A phenylalanine on a β-strand, with isoleucines, an arginine and a tyrosine for neighbours, marks the site studied here on a DUF4265 domain-containing protein from a Candidatus Lokiarchaeota archaeon. The binder is a nanobody. All structures and outcomes below are computed, with no affinity measurement behind them.

Target sequence: MNMEKIASHFNGKLYDRDAVKKWDLPDGIEERLDLDSYDYYFLSTSVEKQQQHGEKHIHFSIYPTRFNTVYLLQVETPTILPELLHNTLEILKNSNFDIITSTGFCTRENICYFGIFYSVPEEIEPGNILSQVKKLDNVDEAIIFRYSCEGCFKE

Starting nanobody: QVQLQESGGGLVQPGGSLRLSCIASGRTFSINEIGWFRQVPGKERTFVSGINTVSDSPYYVNSVKGRFTISRDRAKNTVYLQMNSLKPEDTAVYYCAALGANTKKIYWGQGTQVTVSS

Structure prediction before any mutation:
């Protein structure tokens, strides 16, 4: 086992609105992001499917958020069953966390990952939800990652 | 940049114990995983144990399960590796390593020597 076994399989980064304004996005996209209404924007993507096997594009999603921290609950499972995803989402909902999005993929070895990105008003210890998720059927591993807005609103 | 400083290595007899410490400084808010690798001369570094800094969930390779315990003091930005029942095959340079969610870059410490010899 190496450090890669505990690393995130989903990419994400928080930006302040000043940084996003500098991206020079097409006018229609900038208007839809409503840059004056939110302090932070979370950019997410998944690890490229099937490794380097011919994937010619990368999907990015941009989500406004009011907080400078986003968490990722990453679950490893043999198969992403709808009931497993549903039960995992219910655990987060019962904790009153704001769910931003979820996504997933499977590798050639029938090892699958799904991630649920969520936000909280302030940094909160997530240990209780992790123990609940690990008790669900077909969970091989569950890990929580934190994304913070590094260097935001500085220069 | 994240800076890692290890301490606690030394010479012990088989069956003995050591506690390694790793103090993290710099941009530590971006660190999501921190742990230990070890290296025997002429071989590549191998993973020993790690801890998720959000949940404090520990991970171990099979050869050290039950003997080593990783833990963290959040207030001091310090990770510990308690090594019990040490064996001669545990002899190595132990490196603290940290991984951030955003960059996937591994930050390394300078290493601390652990020698288990009778």
């Amino acid at each position: 086992m190496n450090m890669e076994k505990i690393a995130s399989h989903f990419n994400g980064k928080l930006y302040d609105r000043d940084a996003v304004k500098k991206w020079d996005l097409p006018d229609g996209i900038e208007e839809r992001l409503d840059l004056d209404s939110y302090d932070y924007y979370f950019l997410s993507t998944s690890v490229e499917k099937q490794q380097q096997h011919g994937e010619k594009h990368i999907h990015f999603s941009i989500y406004p958020t009011r907080f400078n921290t986003v968490y990722l609950l990453q679950v490893e499972t043999p198969t992403i069953l709808p009931e497993l995803l549903h039960n995992t989402l219910e655990i987060l909902k019962n904790s009153n966390f704001d769910i931003i999005t979820s996504t997933g993929f499977c590798t050639r070895e029938n090892i699958c990952y799904f991630g649920i990105f969520y936000s909280v008003p302030e940094e909160i210890e997530p240990g209780n939800i992790l123990s609940q998720v690990k008790k669900l059927d077909n969970v091989d591993e569950a890990i929580i990652f934190r994304y913070s807005c590094e260097g935001c609103f500085k220069e | 940049q994240v800076q890692l400083q290890e301490s606690g290595g030394g010479l012990v007899q088989p069956g003995g114990s050591l506690r390694l410490s790793c103090i993290a400084s710099g941009r530590t808010f971006s660190i999501n995983e921190i742990g230990w690798f070890r290296q025997v001369p002429g071989k590549e570094r191998t993973f020993v144990s790690g801890i998720n800094t959000v949940s404090d969930s520990p991970y171990y390779v099979n050869s050290v399960k039950g003997r080593f315990t990783i833990s963290r003091d959040r207030a001091k930005n310090t990770v510990y590796l308690q090594m019990n029942s040490l064996k001669p095959e545990d002899t190595a340079v132990y490196y603290c390593a940290a991984l951030g969610a955003n960059t996937k870059k591994i930050y390394w410490g300078q290493g601390t020597q652990v020698t288990v010899s009778s």

Numbering runs sequentially along each chain, not by an antibody scheme. The phenylalanine is the target's F145, and the site spans its strand, the loop that follows, and a helix carrying M3 and I6. At the start, the nanobody's CDR1 lies near the target's F145, R146 and E150, CDR2 runs along the strand, and CDR3 reaches M3, A7 and Y147. Every swap is made in the nanobody and compared with the working design, the best so far.

## Step 1: N32R

N32R is predicted to impair binding. In CDR1, N32 rests against the target's F145 and R146 and hydrogen-bonds to the R146 backbone. With arginine, the complex cannot be placed reliably. A long, positive side chain may fit poorly beside the target's own arginine, and the swap is dropped.

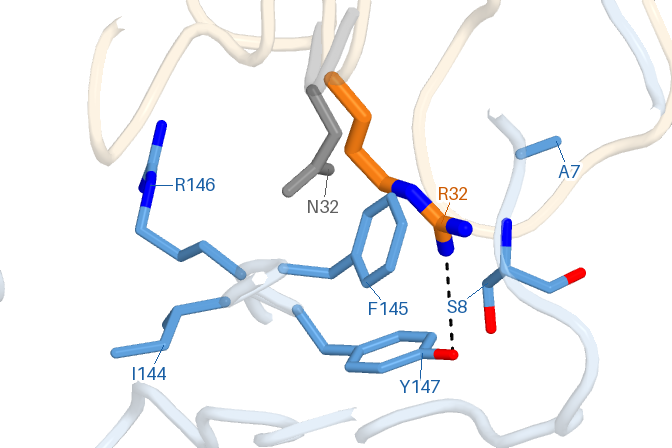
N32R near the target's F145, R146 and Y147, with the old side chain gray, the new one orange and target residues blue. The close-ups each come from a single predicted structure, whose polar contacts are dashed; only those that persist from model to model count as bonds in the text.

## Step 2: F29H

With F29H, predicted affinity holds about level. The CDR1 phenylalanine leans on the target's E150, whereas histidine only grazes E150 and R146. The nanobody's V54 also loses contact with the target's Y71. The phenyl ring appears to contribute little, but with no gain the starting design stays.

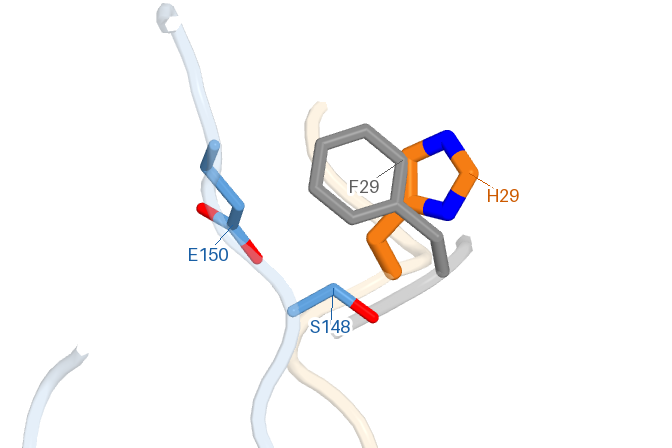
F29H beside the target's S148 and E150.

## Step 3: N102I

N102I is predicted to be harmful. This CDR3 asparagine only skims the target's G12, K13, Y147, S148 and E150, yet isoleucine leaves the binding geometry uncertain. Such light contacts do not explain the loss, though a greasy side chain may suit these largely polar surroundings badly. N102 stays.

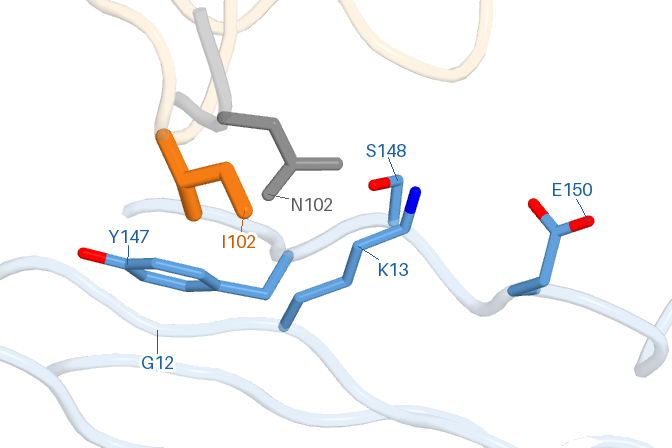
N102I among the target's G12, K13, Y147, S148 and E150.

## Step 4: F29H+S30Y

Predicted affinity rises with F29H+S30Y. In CDR1, S30 hardly reaches the target's E150, but tyrosine lies against Y147, S148, C149 and F153 and hydrogen-bonds to the C149 backbone. H29 leaves the target's E150 for F153, and its backbone hydrogen-bonds to R146.

Since F29H alone changes little, the tyrosine is the likely source of the gain, offering both a broad ring and a polar tip. It is never tried alone, so the pair may cooperate. Both swaps enter the working design.

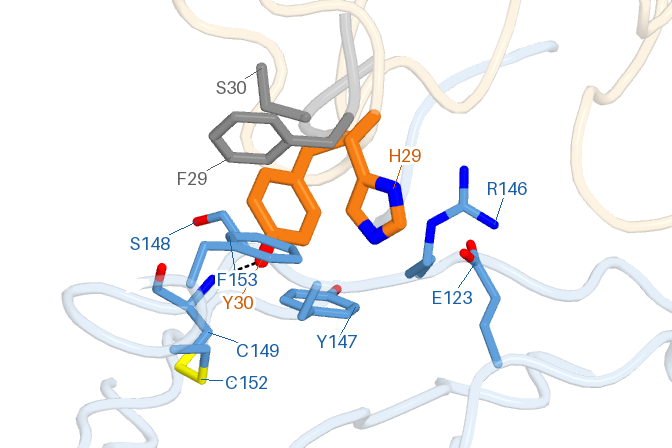
F29H+S30Y with the target's R146, Y147, S148, C149 and F153.

## Step 5: H29P

H29P is predicted to impair binding severely. The histidine's contact with the target's F153 and backbone hydrogen bond to R146 give way to a complex with no dependable arrangement. Proline lacks a backbone NH and restricts loop shape, either of which could upset a position that accepts phenylalanine and histidine. H29 is kept.

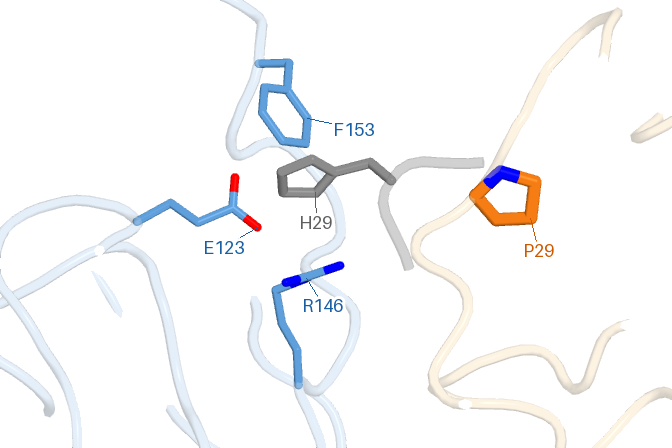
H29P, laid onto the earlier design's pose, near the target's E123, R146 and F153.

## Step 6: A101R

Predicted affinity falls sharply with A101R. The small CDR3 alanine sits against the target's Y147, and the arginine variant yields no trustworthy model of the complex. Its length or charge may be hard to accommodate so close to the strand. The working design keeps alanine.

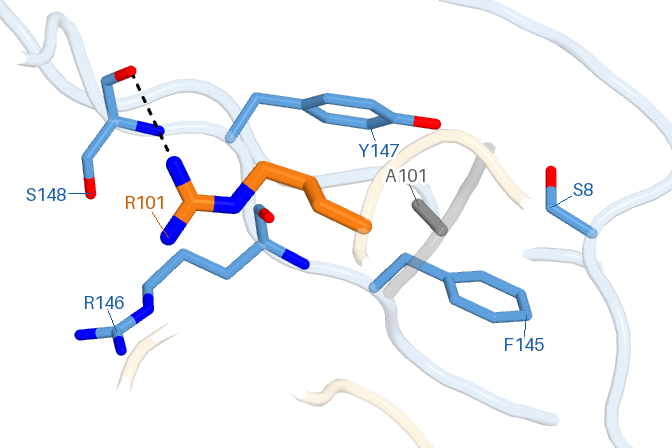
A101R near the target's S8, F145, R146 and Y147.

## Step 7: E33L

E33L is predicted to improve binding greatly. The CDR1 glutamate touches the target's I6, while leucine reaches both I6 and M3. Elsewhere, the nanobody's Y59 gains the target's M1, and its L99 loses A7.

Burying a carboxylate against nonpolar side chains costs it the water it needs. Leucine probably removes that penalty while matching the hydrophobic face of the helix. L33 is carried forward.

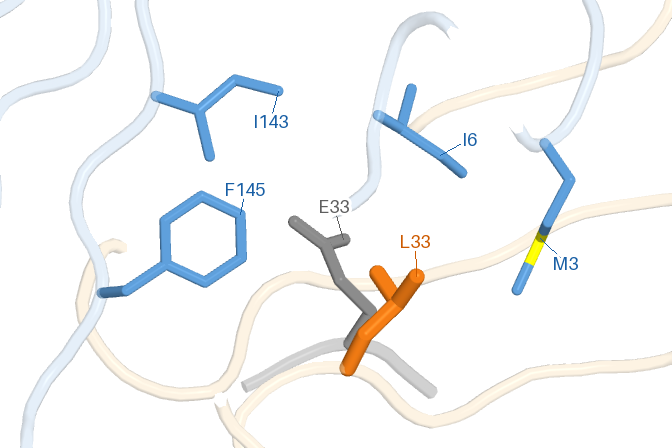
E33L facing the target's M3, I6, I143 and F145.

## Step 8: L33Q+Y59T

The pair L33Q+Y59T is predicted to be harmful. Glutamine keeps contact with the target's I6 and hydrogen-bonds to its backbone, but gives up M3. In CDR2, Y59 covers the target's M1 and I6, whereas threonine merely brushes I6 and E141. The nanobody's I106 picks up M3.

The new contacts seem not to repay the lost nonpolar coverage, though the two swaps cannot be judged separately. Neither is kept.

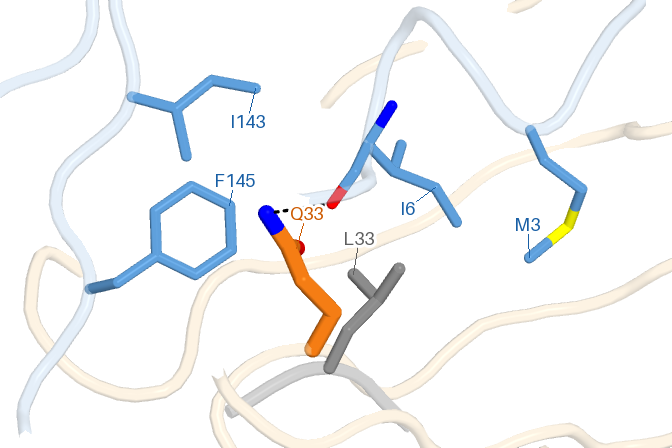
L33Q with the target's M3, I6, I143 and F145.

## Step 9: A101N

A101N is predicted to be harmless, with no clear benefit. Asparagine retains alanine's contact with the target's Y147, adds F145 and hydrogen-bonds to the R146 backbone. There is evidently room in the model for a modest side chain, but the new bond may only offset the cost of pulling an amide out of water. A101 remains.

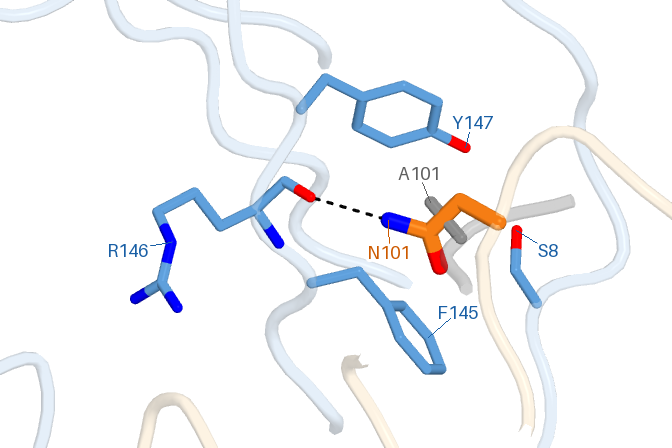
A101N beside the target's F145, R146 and Y147.

## Step 10: Y59N

Y59N lowers predicted affinity. Asparagine touches the target's M1 and I6 just as tyrosine does, so the contact partners alone do not account for the drop. An aromatic ring plausibly covers these nonpolar residues better than a small amide, which would also fit the threonine result in step 8. Y59 stays.

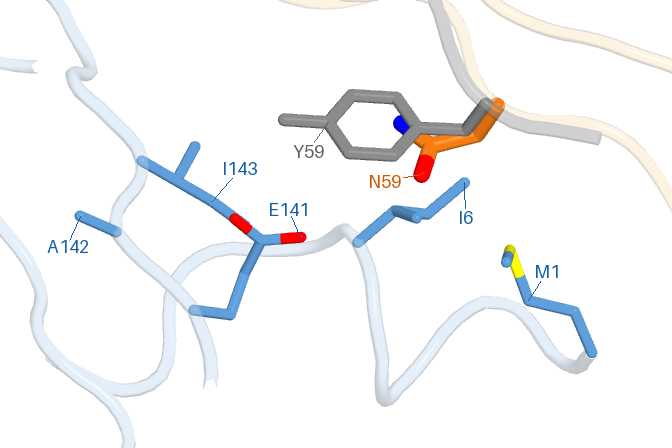
Y59N near the target's M1, I6, E141 and I143.

## Step 11: N32V

N32V is predicted to impair binding. Valine still meets the target's F145 but cannot make asparagine's side-chain hydrogen bond to the R146 backbone. The cost may come from that loss, or from setting a branched, nonpolar group beside a polar backbone. The swap is discarded.

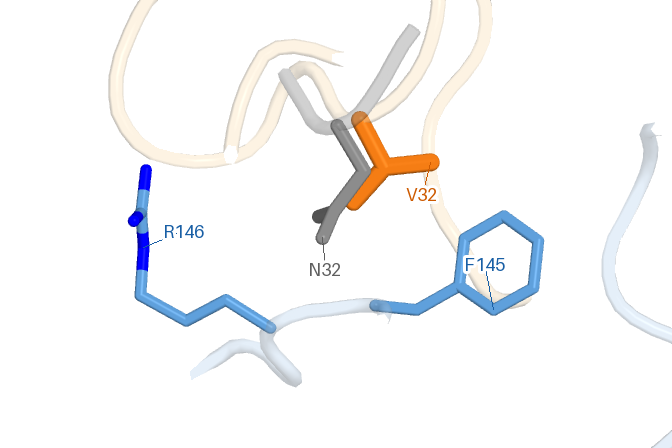
N32V against the target's F145 and R146.

## Step 12: L33Y+L99V

Predicted affinity falls steeply with L33Y+L99V. Both leucines touch the target's M3, one from CDR1 and the other from CDR3. Y33 contacts only the target's I6, and the shorter V99 scarcely reaches M3. The nanobody's I106 gains M3, while its Y59 loses I6.

A bulkier residue at one position and a smaller one at the other probably spoil the fit around the helix, but the share of each is unknown. Both leucines are retained.

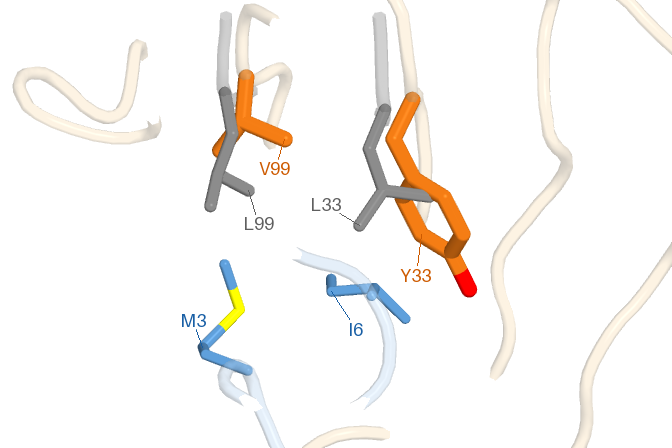
L33Y+L99V around the target's M3 and I6.

## Step 13: V54G

V54G is predicted to be very harmful. This CDR2 valine nestles among the target's Y71, P126, I144, F145 and R146, and without it no convincing complex emerges. Glycine would leave that largely nonpolar hollow empty and could loosen the loop. The working design is unchanged.

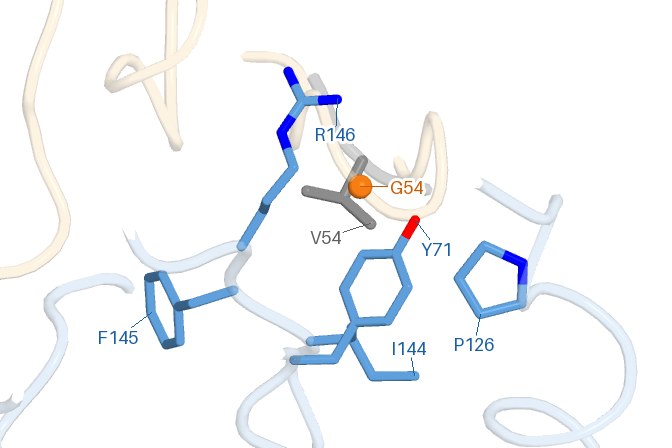
V54G amid the target's Y71, P126, I144, F145 and R146.

## Step 14: N32S

N32S leaves predicted affinity essentially unchanged. Serine loses the hydrogen bond to the target's R146 and makes only glancing contact with F145. The bond is therefore dispensable in the model, and valine's penalty in step 11 more likely reflects its shape or nonpolar character. N32 stays in the working design.

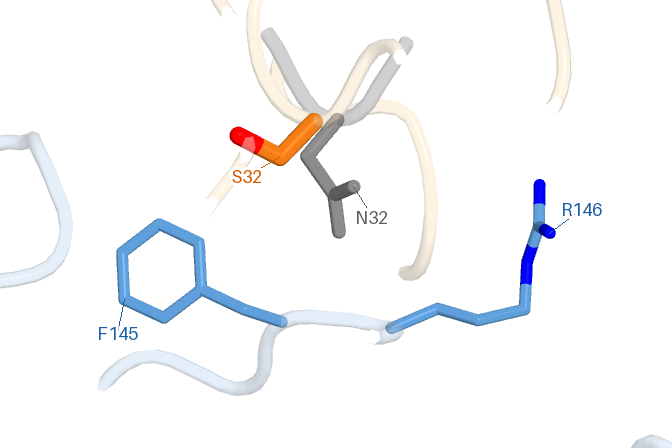
N32S next to the target's F145 and R146.

## Step 15: N32H

N32H is predicted to be helpful. Histidine preserves asparagine's contact with the target's F145 and its hydrogen bond to the R146 backbone, and also reaches Y147. The nanobody's L33 loses contact with the target's M3.

A flat ring that can hydrogen-bond seems well matched to a spot with both aromatic side chains and accessible backbone. It adds surface without valine's branching or arginine's length. H32 joins the working design.

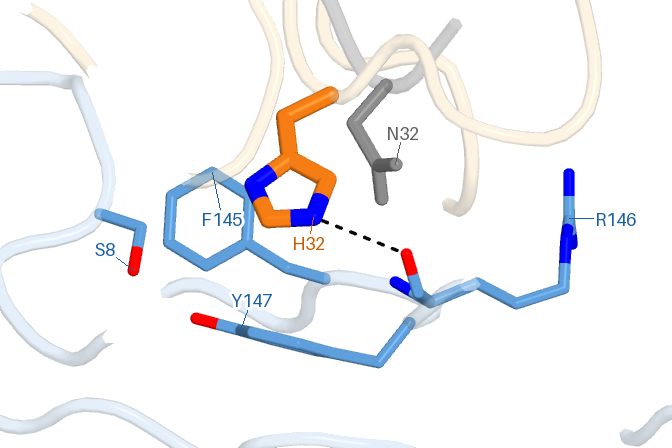
N32H with the target's F145, R146 and Y147.

## Step 16: L99Y

L99Y brings a large fall in predicted affinity. The CDR3 leucine rests on the target's M3, but tyrosine contacts A7 instead. The rigid ring probably cannot follow leucine's fit against the methionine. As in step 12, moving position 99 off M3 accompanies a heavy predicted loss, and L99 is kept.

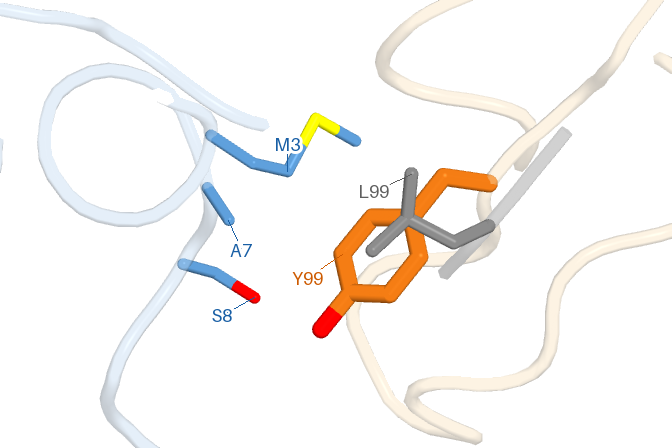
L99Y near the target's M3, A7 and S8.

## Step 17: V54I

V54I is predicted to impair binding badly. Isoleucine keeps the target's Y71, P126, I144 and R146 but loses F145, and the nanobody's L33 loses the target's A7. These changes look small for so large an effect. Taken with the glycine result, they suggest a hollow so closely sized to valine that one extra carbon disturbs the fit. V54 stays.

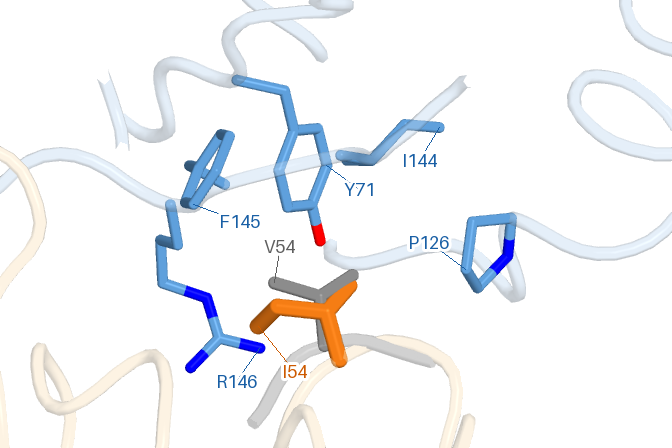
V54I amid the target's Y71, P126, I144, F145 and R146.

## What the target wants

The best design is the one from step 15, carrying F29H+S30Y+N32H+E33L. Its predicted binding is far better than that of the start, and its interface is modelled with confidence.

Final nanobody: QVQLQESGGGLVQPGGSLRLSCIASGRTHYIHLIGWFRQVPGKERTFVSGINTVSDSPYYVNSVKGRFTISRDRAKNTVYLQMNSLKPEDTAVYYCAALGANTKKIYWGQGTQVTVSS

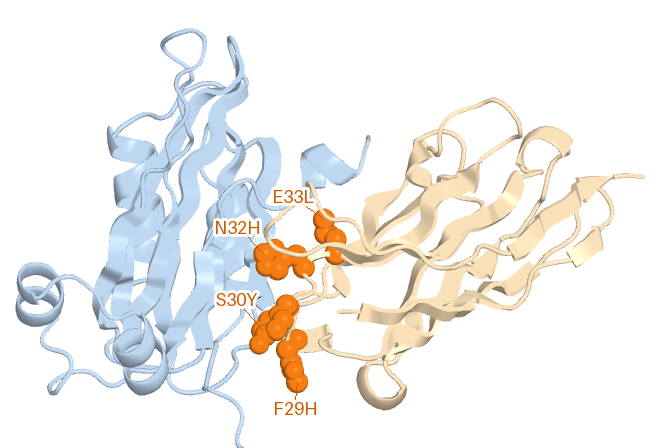
The whole final complex, with the target pale blue, the nanobody pale orange and side chains that differ from the start as orange spheres.

At the target's N-terminal end, the predictions favor nonpolar coverage. The nanobody's L33 meets the target's I6 and A7, its L99 meets M3, and its Y59 covers M1 and I6. Framework residues F37 and F47 also contact the helix, though neither is varied. Replacing glutamate with leucine at position 33 gives the largest predicted gain.

Along the target's strand, the predictions favor close fit combined with backbone hydrogen bonds. The nanobody's V54 fills the hollow by the target's Y71, P126 and I144, and its N52 bonds to the I144 backbone. Its H32 lies against the target's F145 and Y147 while bonding to the R146 backbone. Position 101 accepts alanine or asparagine beside the target's Y147. Tyrosine is favored at position 30, at least alongside H29, although in the final model it rests only on the target's S148.

In the nanobody, the predictions argue against arginine at 32 or 101, valine at 32, proline at 29 and isoleucine at 102. They also disfavor glutamate at 33, a small polar residue at 59, tyrosine at 99, and either shrinking or enlarging V54.